Target: Act minimal PKS acyl carrier protein from Actinomycetes, sequence MAVITLHDLAGVLTECAGADEDVVLTSESLDVTFTDLGYDSLALLETAATVQQRYGVTLSDDEVSEITTPREFLDLVNQSAVQAA

Starting binder, a nanobody: DVQLVESGGGLVHPGGSLRLSCAASGRTDNLSLMGWFRQAPGKDREFVAAIGWSLGRIYYADSVQGRFTISRDNDKNSVYLQMNSLKPEDTAVYYCAALVMIDEDDLVGYELYWGRGTQVTVSS

Structure prediction before any mutation:
């Protein structure tokens, strides 16, 4: 099954946040909001679009707009992937 | 480890109804989604329905939309599938599935666990 990990999410965020910053997410980051981690809404939208393209998942705009934490992002993406399995 | 136990399968005439249940036990504190797949003889396993554990998002295969209803009881770590208007083509072994976040330090990922299955037969 195609599984998207916390490490994969961090990599995509690094790509979308710019070349000068490496994103490191840990288990302790799972429930911290993206805003509190220092990311703006544009970075999140670019990240969601990249994940959909790279991992072949479809996420609705409403679903994406409800994401506030890395846990919520990973859950949504991996739940969508299960139905395509 | 997560253990999944299905129940509620059986034999029913076309147009009839059955209700499947699945209870999860073990490492269930990071459940992400529970749901159902089915496999008819000589065919690949196919997705039927699933429900997200925290936000409750519901997913149905087109072939069961409007006839099957998935629901959950988070306190019992259980998911239910109400199957109405059953057709011979619904005959299959139905497998409970659970998607679980595996949180081992910086190695956060997901695993998919499977039950042993319960037979559903729709026949005249």
């Amino acid at each position: 099954m195609a599984v998207i990990t916390l490490h994969d999410l961090a990599g995509v965020l690094t790509e979308c946040a710019g070349a000068d910053e490496d994103v490191v997410l840990t288990s302790e980051s799972l429930d911290v909001t993206f805003t509190d981690l220092g990311y703006d809404s544009l970075a999140l939208l670019e990240t969601a679009a990249t994940v959909q393209q790279r991992y072949g998942v479809t996420l609705s705009d409403d679903e994406v707009s409800e994401i506030t934490t890395p846990r919520e992002f990973l859950d949504l993406v991996n739940q969508s992937a299960v139905q395509a399995a | 480890d997560v253990q999944l136990v299905e129940s509620g399968g059986g034999l029913v005439h076309p147009g009839g109804s059955l209700r499947l249940s699945c209870a999860a036990s073990g490492r269930t504190d990071n459940l992400s989604l529970m749901g159902w797949f089915r496999q008819a003889p000589g065919k690949d396993r196919e997705f039927v329905a699933a429900i997200g554990w925290s936000l409750g998002r519901i997913y149905y295969a087109d072939s069961v939309q409007g006839r099957f209803t998935i629901s959950r009881d988070n306190d019992k770590n259980s998911v239910y599938l109400q199957m109405n208007s059953l057709k011979p083509e619904d005959t299959a072994v139905y497998y409970c599935a659970a998607l679980v976040m595996i949180d081992e330090d910086d190695l956060v990922g997901y695993e998919l666990y499977w039950g042993r299955g319960t037979q559903v037969t729709v026949s005249s």

Everything said here about structure and binding is computed, with the outcomes estimated from predicted interfaces, and none of it has been measured. Residues are numbered sequentially along each chain as shown, not by an antibody scheme.

The first mutant makes one change in CDR3, the longest of the nanobody's binding loops: Gly109Ser. In the starting design, which is our first parent, Gly109 makes only a marginal contact with the target's Thr5. I'd call Gly109Ser neutral for binding the target, as far as the prediction goes, so the parent stays as it is. The new Ser109 has no lasting contact with the target. With so little touching before or after, there is probably little to gain or lose.

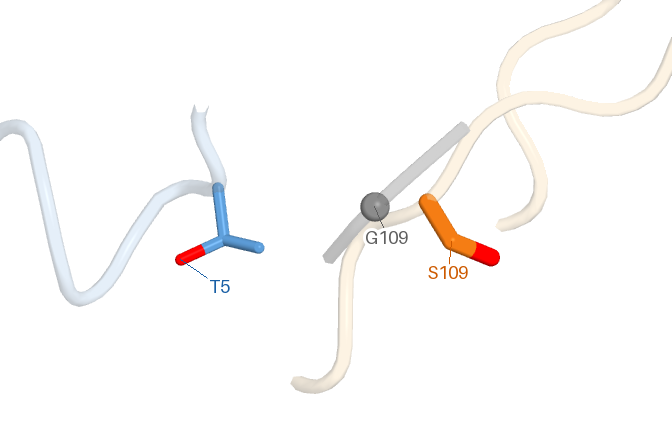
Gly109Ser in close-up, with the old side chain in gray, the new one in orange and the target's Thr5 in blue. Here and below, any dashes link polar atoms that lie close in one sampled model; some don't hold up in repeat predictions, and the text doesn't count them.

Next comes Asp105Gly, also in CDR3. The parent's Asp105 has no stable contact with the target, although its neighbor Asp106 rests against the target's Thr26. The thing to know about Asp105Gly is that it is predicted to leave the interaction with the target alone, and the parent is kept. Gly105 lightly brushes the target's Thr26 and Ser27, while Asp106 loses its contact with Thr26. Both effects are small, which fits a result this flat.

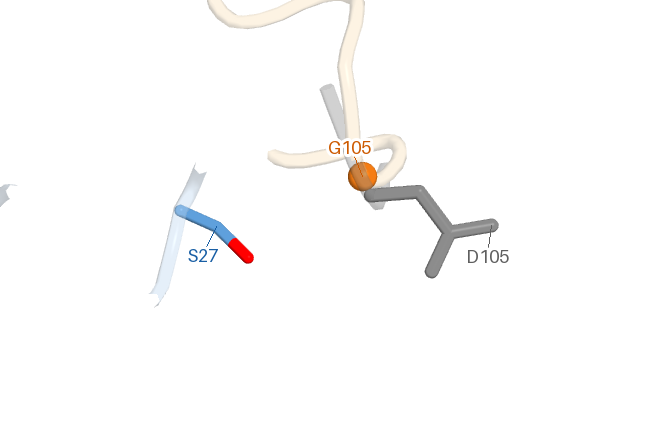
Asp105Gly in close-up, with the target's Ser27.

The third mutant carries Leu107Asp, again in CDR3. Leu107 is a greasy side chain that makes no steady contact with the target in the parent. In the Leu107Asp variant, the binder's hold on the target is predicted to be stronger, so this mutant becomes the new parent. The Asp107 side chain hydrogen-bonds to the target's Thr5 and to the backbone of Leu6 and His7, and it also lies against Thr5 and His7. Asp106 gives up its contact with Thr26. The likely reason for the gain is that a polar side chain can form hydrogen bonds here and leucine's cannot.

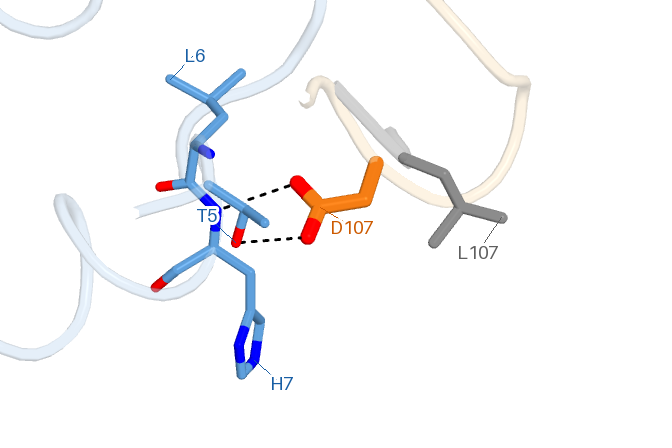
Leu107Asp in close-up, with the target's Thr5, Leu6 and His7.

From this new parent, the following mutant makes the change Glu104Asp in CDR3. Glu104 has no settled contact with the target. Of the two, the parent and the Glu104Asp variant, the better predicted binder of the target is neither, and the parent carries on. Asp104 finds no steady contact either. The change keeps the negative charge and only shortens the side chain, at a position that seems to take no direct part in binding.

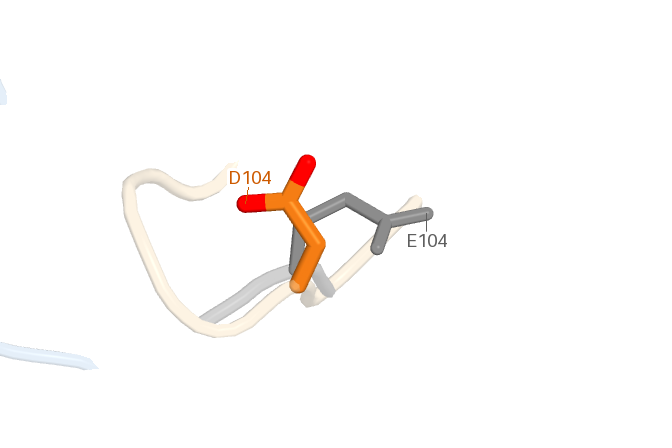
Glu104Asp in close-up, where no target residue lies close enough to be drawn.

Now take Tyr110Trp, near the end of CDR3. The parent's Tyr110 is busy: it lies against the target's Ala2, Leu74, Asp75 and Asn78, and its side chain hydrogen-bonds both to Asp75's side chain and to Asp75's backbone. The grip of the Tyr110Trp variant on the target loosens badly in the prediction, and the parent is retained. Trp110 still covers Leu74, Asp75 and Asn78 and keeps one hydrogen bond to Asp75, but the one to that residue's backbone is gone. Elsewhere, the binder's Arg57 loses its salt bridge with Glu66. An aromatic ring alone, it seems, doesn't replace what tyrosine does here.

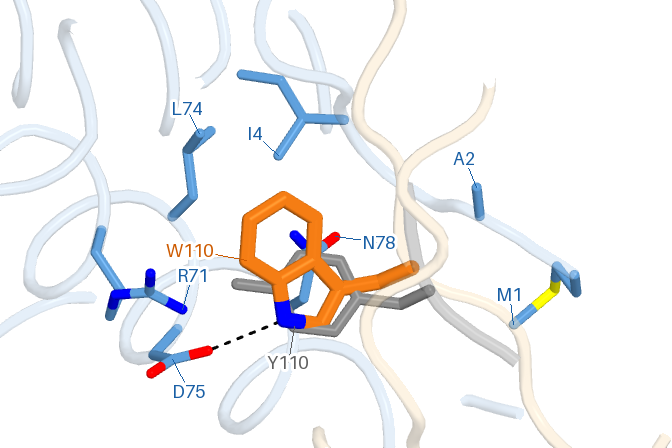
Tyr110Trp in close-up, with the target's Met1, Ala2, Ile4, Arg71, Leu74, Asp75 and Asn78.

Leu33Val moves us to CDR1. In the parent, Leu33 packs against the target's Gln79 and Val82. I'd call Leu33Val neutral for binding the target, on the computed evidence, and the parent does not change. Val33 keeps both contacts. Around it, Ser32 loses its hydrogen bonds to Gln79, while Ser54 gains hydrogen bonds to Asp75. Valine is smaller than leucine but just as greasy, which probably explains why it is tolerated.

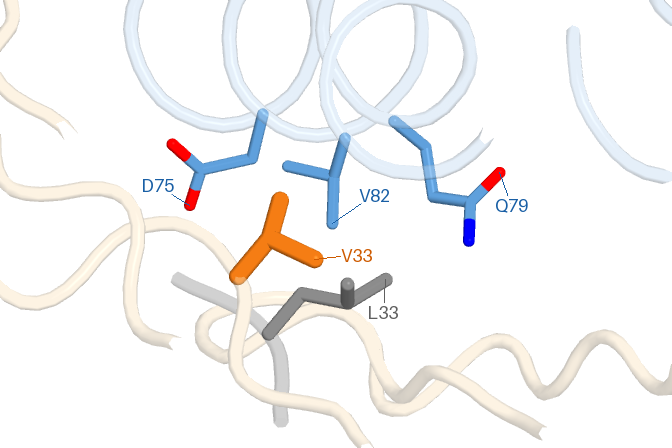
Leu33Val in close-up, with the target's Asp75, Gln79 and Val82.

The next mutant makes three changes together: Ser32Thr in CDR1, and Asp103His and Tyr110Val in CDR3. In the parent, Ser32 hydrogen-bonds to the target's Asp75 and Gln79, Asp103 hydrogen-bonds to Ser27, and Tyr110 holds the Leu74, Asp75 and Asn78 patch. The thing to know about this trio is that it is predicted to weaken the interaction with the target severely, so the parent stands. The model can't place this variant on the target reliably, so there are no new contacts to interpret. Valine can't make tyrosine's side-chain hydrogen bonds, which may matter, but the three changes can't be separated.

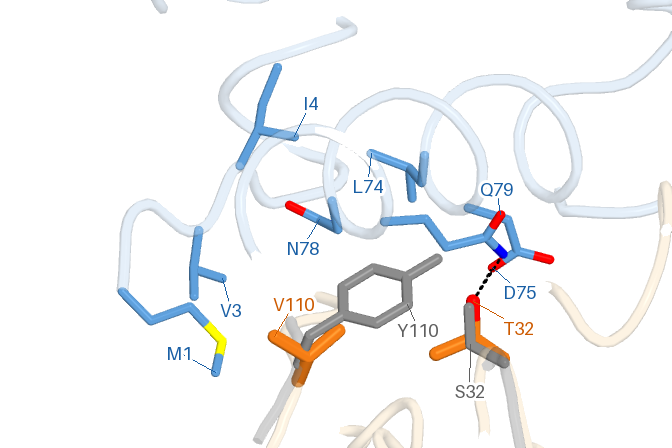
Tyr110Val and Ser32Thr in close-up, with the target's Met1, Val3, Ile4, Leu74, Asp75, Asn78 and Gln79.

Ser32Asp tests the CDR1 position by itself. The parent's Ser32 uses its side chain to hydrogen-bond to the target's Asp75 and Gln79, and its backbone bonds to Gln79 as well. In the Ser32Asp variant, the binder's hold on the target is much weaker by prediction, and we return to the parent. Asp32 keeps its bonds to Gln79 but now sits beside the target's Asp75. Two negative charges side by side repel each other, and that is the likely cost.

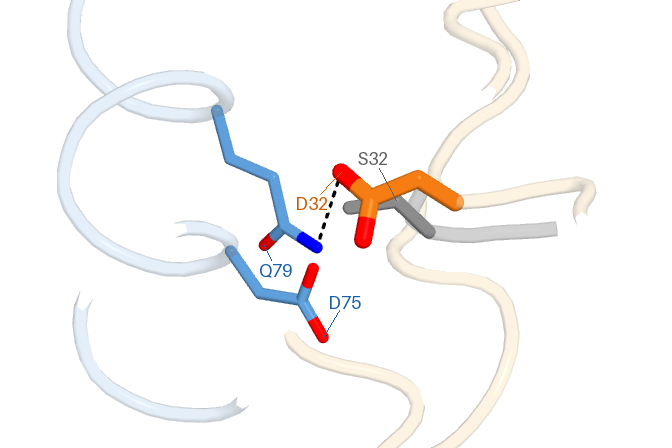
Ser32Asp in close-up, with the target's Asp75 and Gln79.

Another triple mutant combines Leu33Phe in CDR1, Gly52Tyr in CDR2 and Leu99Tyr in CDR3. In the parent, Leu33 covers the target's Gln79 and Val82, Gly52 just grazes Gln79, and Leu99 sits against Asn78, Gln79 and Val82. Of the two, the parent and this variant, the better predicted binder of the target is the parent. Tyr52 gains contact with Leu76 and Gln79, but Phe33 and Tyr99 each lose theirs with Gln79, and Val108 loses a backbone-to-backbone hydrogen bond with Leu6. Three bulkier side chains may crowd this surface, though no single change can be blamed.

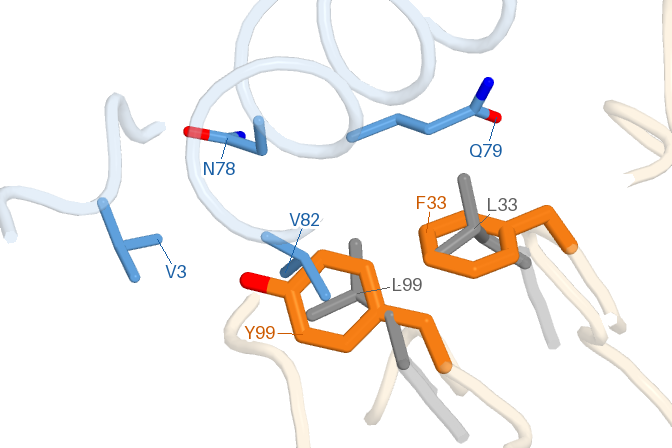
Leu99Tyr and Leu33Phe in close-up, with the target's Val3, Asn78, Gln79 and Val82.

With Asp103Leu we are back in CDR3. The parent's Asp103 hydrogen-bonds to the target's Ser27. The grip of the Asp103Leu variant on the target loosens, according to the prediction, so the parent remains. Leu103 manages only a faint contact with Leu30. The binder's Tyr59 also loses its contact with Gln79, and Asp107 loses its contact with Thr5. A greasy side chain can't make the hydrogen bond to Ser27, which is the simplest explanation.

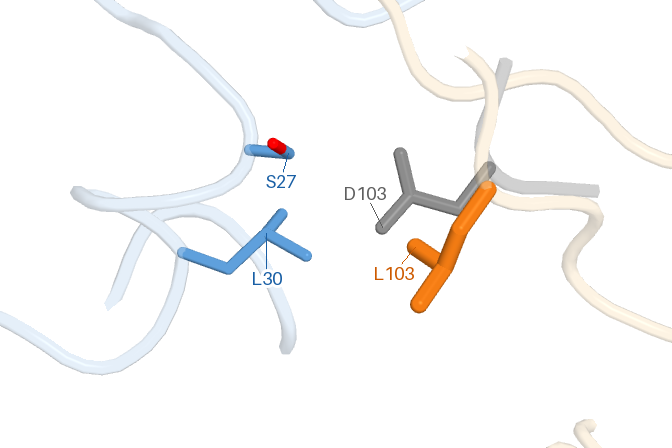
Asp103Leu in close-up, with the target's Ser27 and Leu30.

Tyr110Asn returns to the end of CDR3, where the parent's tyrosine contacts the target's Ala2, Leu74, Asp75 and Asn78 and makes its two hydrogen bonds to Asp75. I'd call Tyr110Asn a clear loser for binding the target, in computed terms, and the parent is unchanged. Asn110 touches only Asn78, and both bonds to Asp75 disappear. Asparagine is polar but small and has no ring, so it probably falls short on both size and bonding.

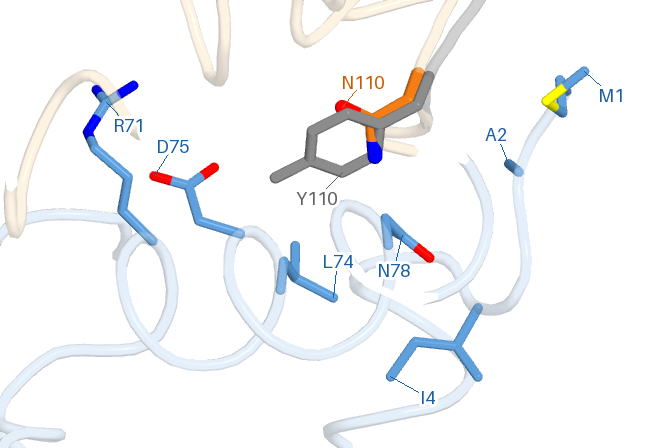
Tyr110Asn in close-up, with the target's Met1, Ala2, Ile4, Arg71, Leu74, Asp75 and Asn78.

The same tyrosine, with the same contacts, is replaced by a greasy side chain in Tyr110Leu. The thing to know about Tyr110Leu is that it greatly weakens the predicted interaction with the target, and the parent holds its place. Leu110 still packs on Leu74 and Asn78, and its backbone bonds with the backbone of the target's Met1 and Ala2. Its side chain can't hydrogen-bond to Asp75. The tryptophan, asparagine and leucine variants all lose the bond to Asp75's backbone, so that bond is a plausible part of tyrosine's value.

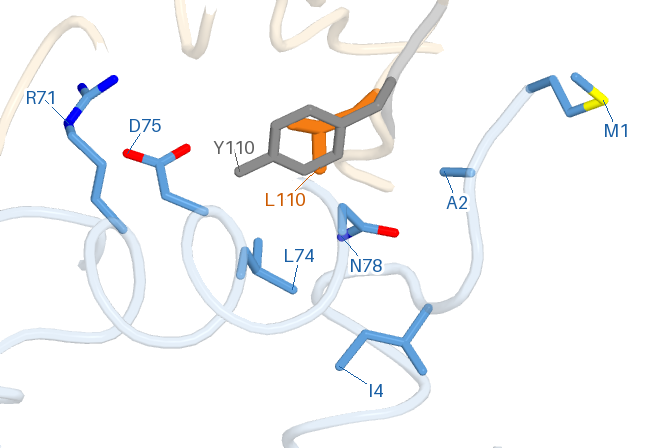
Tyr110Leu in close-up, with the target's Met1, Ala2, Ile4, Arg71, Leu74, Asp75 and Asn78.

Leu33Asn puts a polar side chain in CDR1, where the parent's Leu33 packs on the target's Gln79 and Val82. In the Leu33Asn variant, the binder's hold on the target is weaker by prediction, and the parent is kept. Asn33 gains a hydrogen bond to Gln79 but loses its contact with Val82. Ser32's bonds to Gln79 also vanish, but they vanish with Leu33Val too, at no predicted cost. The likelier problem is a polar side chain facing greasy Val82.

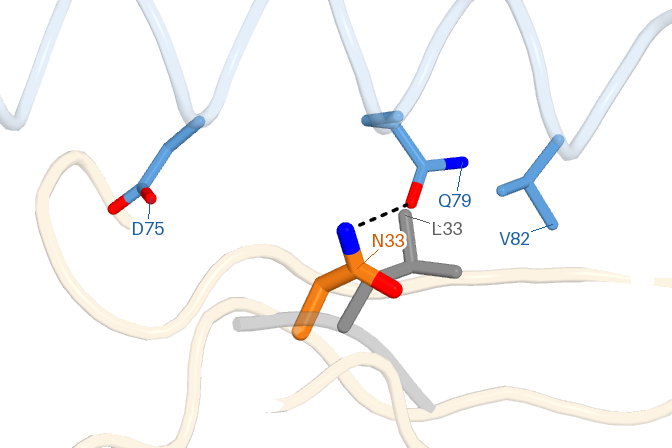
Leu33Asn in close-up, with the target's Asp75, Gln79 and Val82.

Three changes come together in the next mutant: Ser54Leu and Leu55Gly in CDR2, and Asp105Gly in CDR3. None of the three parent residues has a steady contact with the target. Of the two, the parent and this variant, the better predicted binder of the target is the variant, and all three changes go into the new parent. Leu54 and Gly55 still make no steady contact, Gly105 only skims Ser27, and Asp107 loses its packing on Thr5. The contacts don't explain the gain. Asp105Gly alone was neutral in the earlier background, so the credit stays with the set.

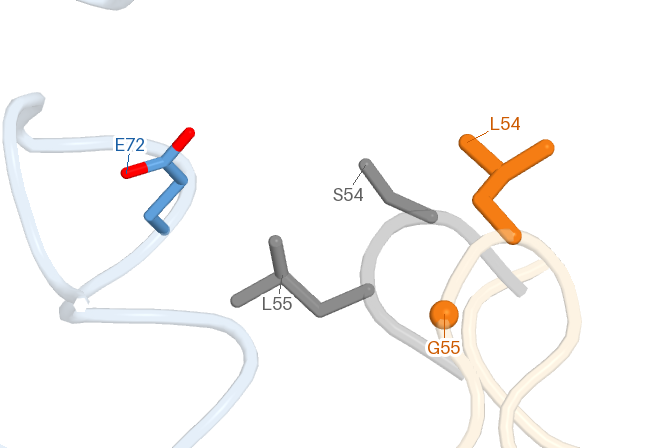
Leu55Gly and Ser54Leu in close-up, with the target's Glu72.

On this parent, a mutant combines Tyr59Ser at the edge of CDR2 with Gly109Ile and Leu112Pro in CDR3. Tyr59 packs on the target's Gln79 and Gln83, Gly109 barely meets Thr5, and Leu112 rests on Met1. The grip of this variant on the target loosens in the prediction, so none of the three is carried forward. Ser59 hydrogen-bonds to Gln83 but no longer reaches Gln79, Ile109 packs on Thr5, and Pro112 stays on Met1. The small serine covers less surface than tyrosine, which may be part of the loss, but the changes aren't isolated.

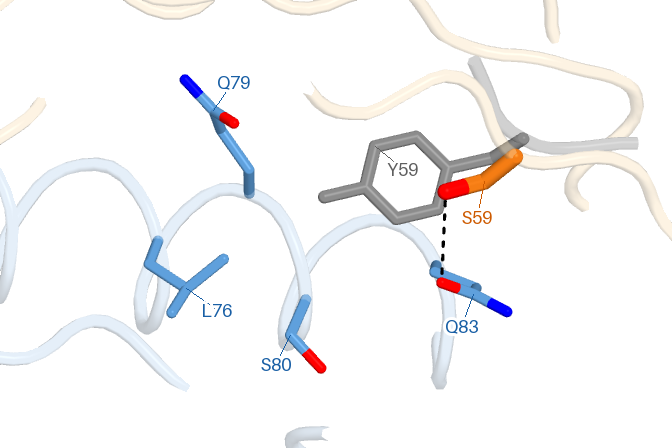
Tyr59Ser in close-up, with the target's Leu76, Gln79, Ser80 and Gln83.

Gly52Thr, Arg57His and Tyr59His all fall in or beside CDR2. In the parent, Gly52 grazes the target's Gln79, Arg57 packs on Leu76 and hydrogen-bonds to Gln79, and Tyr59 covers Gln79 and Gln83. I'd call this combination a heavy loser for binding the target, if the prediction is right, and the parent stays. Yet Thr52 now packs on Asp75 and Gln79, His57 bonds to Glu66, and His59 bonds to Glu63 and Gln83. Ser32 does lose its bonds to Gln79, but that alone cost nothing with Leu33Val. The contacts don't account for so large a drop.

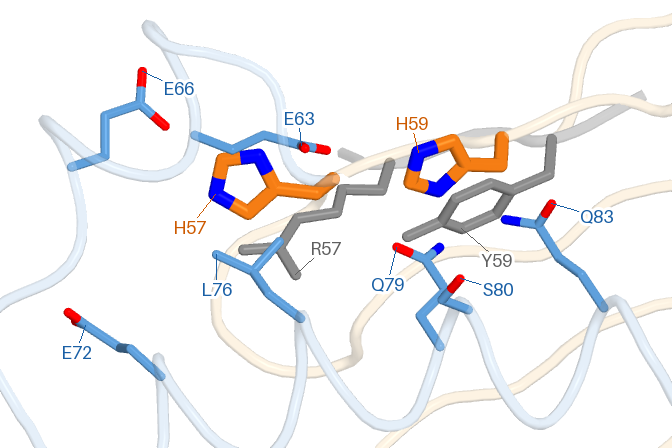
Arg57His and Tyr59His in close-up, with the target's Glu63, Glu66, Glu72, Leu76, Gln79, Ser80 and Gln83.

Another triple mutant joins Leu33Thr in CDR1, Tyr59Asp beside CDR2 and Met101Asp in CDR3. The parent's Leu33 packs on the target's Gln79 and Val82, Tyr59 on Gln79 and Gln83, and Met101 on Arg71. The thing to know about this combination is that it is predicted to weaken the interaction with the target drastically, and the parent survives. The model finds no trustworthy placement, so new contacts can't be read. All three changes swap a large, mostly greasy side chain for a smaller polar or charged one, a likely cause that can't be divided among them.

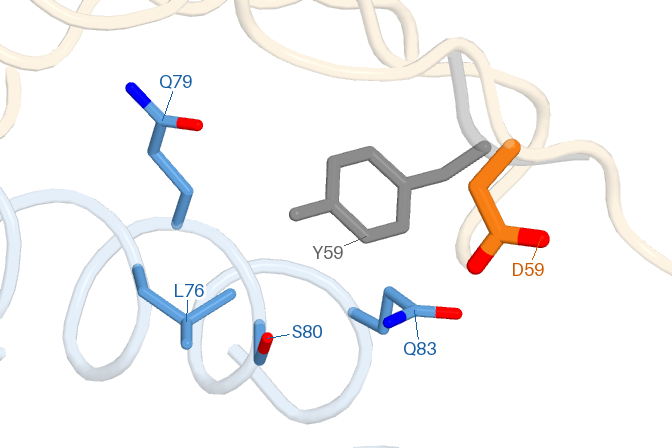
Tyr59Asp in close-up, with the variant laid onto the parent's pose and the target's Leu76, Gln79, Ser80 and Gln83 drawn.

Ser32Leu in CDR1 now joins Asp106Tyr and Asp107Asn in CDR3. In the parent, Ser32 bonds to the target's Asp75 and Gln79, Asp106 uses its backbone to bond to His7, and Asp107 bonds to Thr5, to His7 and to the backbone of Leu6 and His7. In this variant, the binder's hold on the target is far weaker, again by prediction, and the parent is kept. Leu32 only packs on Asp75, Tyr106 makes faint contact with Leu25 and Thr26, and Asn107 keeps just its bonds to the backbone of Leu6 and His7. The lost hydrogen bonds probably matter, but their shares are unknown.

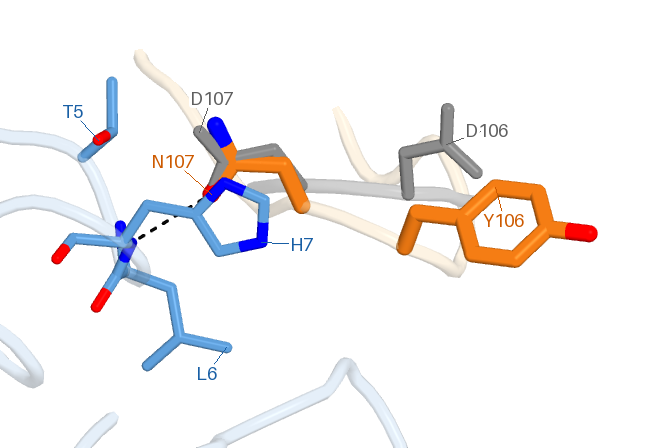
Asp107Asn and Asp106Tyr in close-up, with the target's Thr5, Leu6 and His7.

Gly109Ser comes up once more, now on a parent that already carries the changes at 54, 55, 105 and 107. Gly109 again barely meets the target's Thr5. Of the two, the parent and the Gly109Ser variant, the better predicted binder of the target is the variant, which becomes the new parent. Ser109 itself only brushes Val3 and Thr5. Nearby, Gly105 gains backbone hydrogen bonds to Ser27 and Val108 packs on Leu74, while Asp107 loses its bond to Thr5. The benefit may come through these neighbors. The same change was neutral on the starting design, so its value seems to depend on the background.

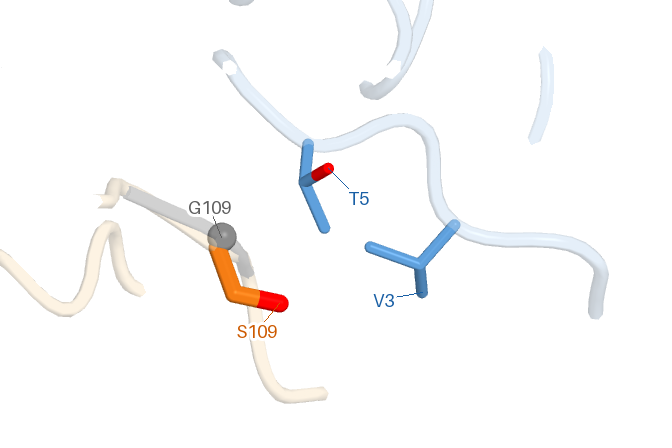
Gly109Ser in close-up on the later parent, with the target's Val3 and Thr5.

This last parent is the best design overall, and it is predicted to bind far better than the starting one. It carries Ser54Leu, Leu55Gly, Asp105Gly, Leu107Asp and Gly109Ser.

Best design: DVQLVESGGGLVHPGGSLRLSCAASGRTDNLSLMGWFRQAPGKDREFVAAIGWLGGRIYYADSVQGRFTISRDNDKNSVYLQMNSLKPEDTAVYYCAALVMIDEGDDVSYELYWGRGTQVTVSS

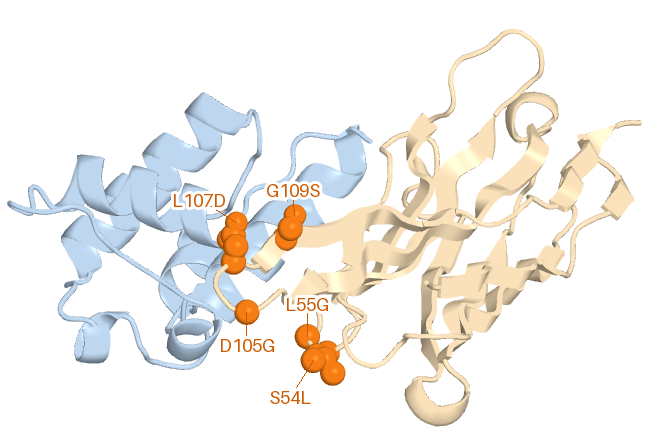
The whole final complex, with the target in pale blue, the binder in pale orange and the side chains that differ from the start as orange spheres.

So what does this target want from a binder, as far as the predictions go? They favor tyrosine at binder position 110 most clearly. Tryptophan, asparagine and leucine each fail badly there, so the position seems to need both an aromatic ring and tyrosine's hydrogen bonds to the target's Asp75. At position 32 they favor a small, uncharged, polar side chain such as serine. An acid there sits beside Asp75 and costs a great deal, while threonine and leucine were tried only in company.

Position 33 wants a greasy side chain of moderate size against the target's Val82. Leucine and valine serve equally well, and asparagine does not. In CDR3, aspartate suits position 103, near the target's Ser27, better than leucine does, and it suits position 107, near Thr5, Leu6 and His7, better too. Tyrosine at 59 looks worth keeping, since every mutant that replaces it does worse, but it never changes alone, so that advice is tentative. The same doubt covers Leu99, Arg57 and Met101.

Positions 104 and 105 tolerate change, and serine at 109 helps only in the later background. The changes at 54 and 55 are favored as part of a set, for reasons the contacts don't show. Above all, the predictions advise against placing a negative charge next to Asp75, a polar side chain against Val82, or anything but tyrosine at 110. They also show that extra contacts don't guarantee a better binder.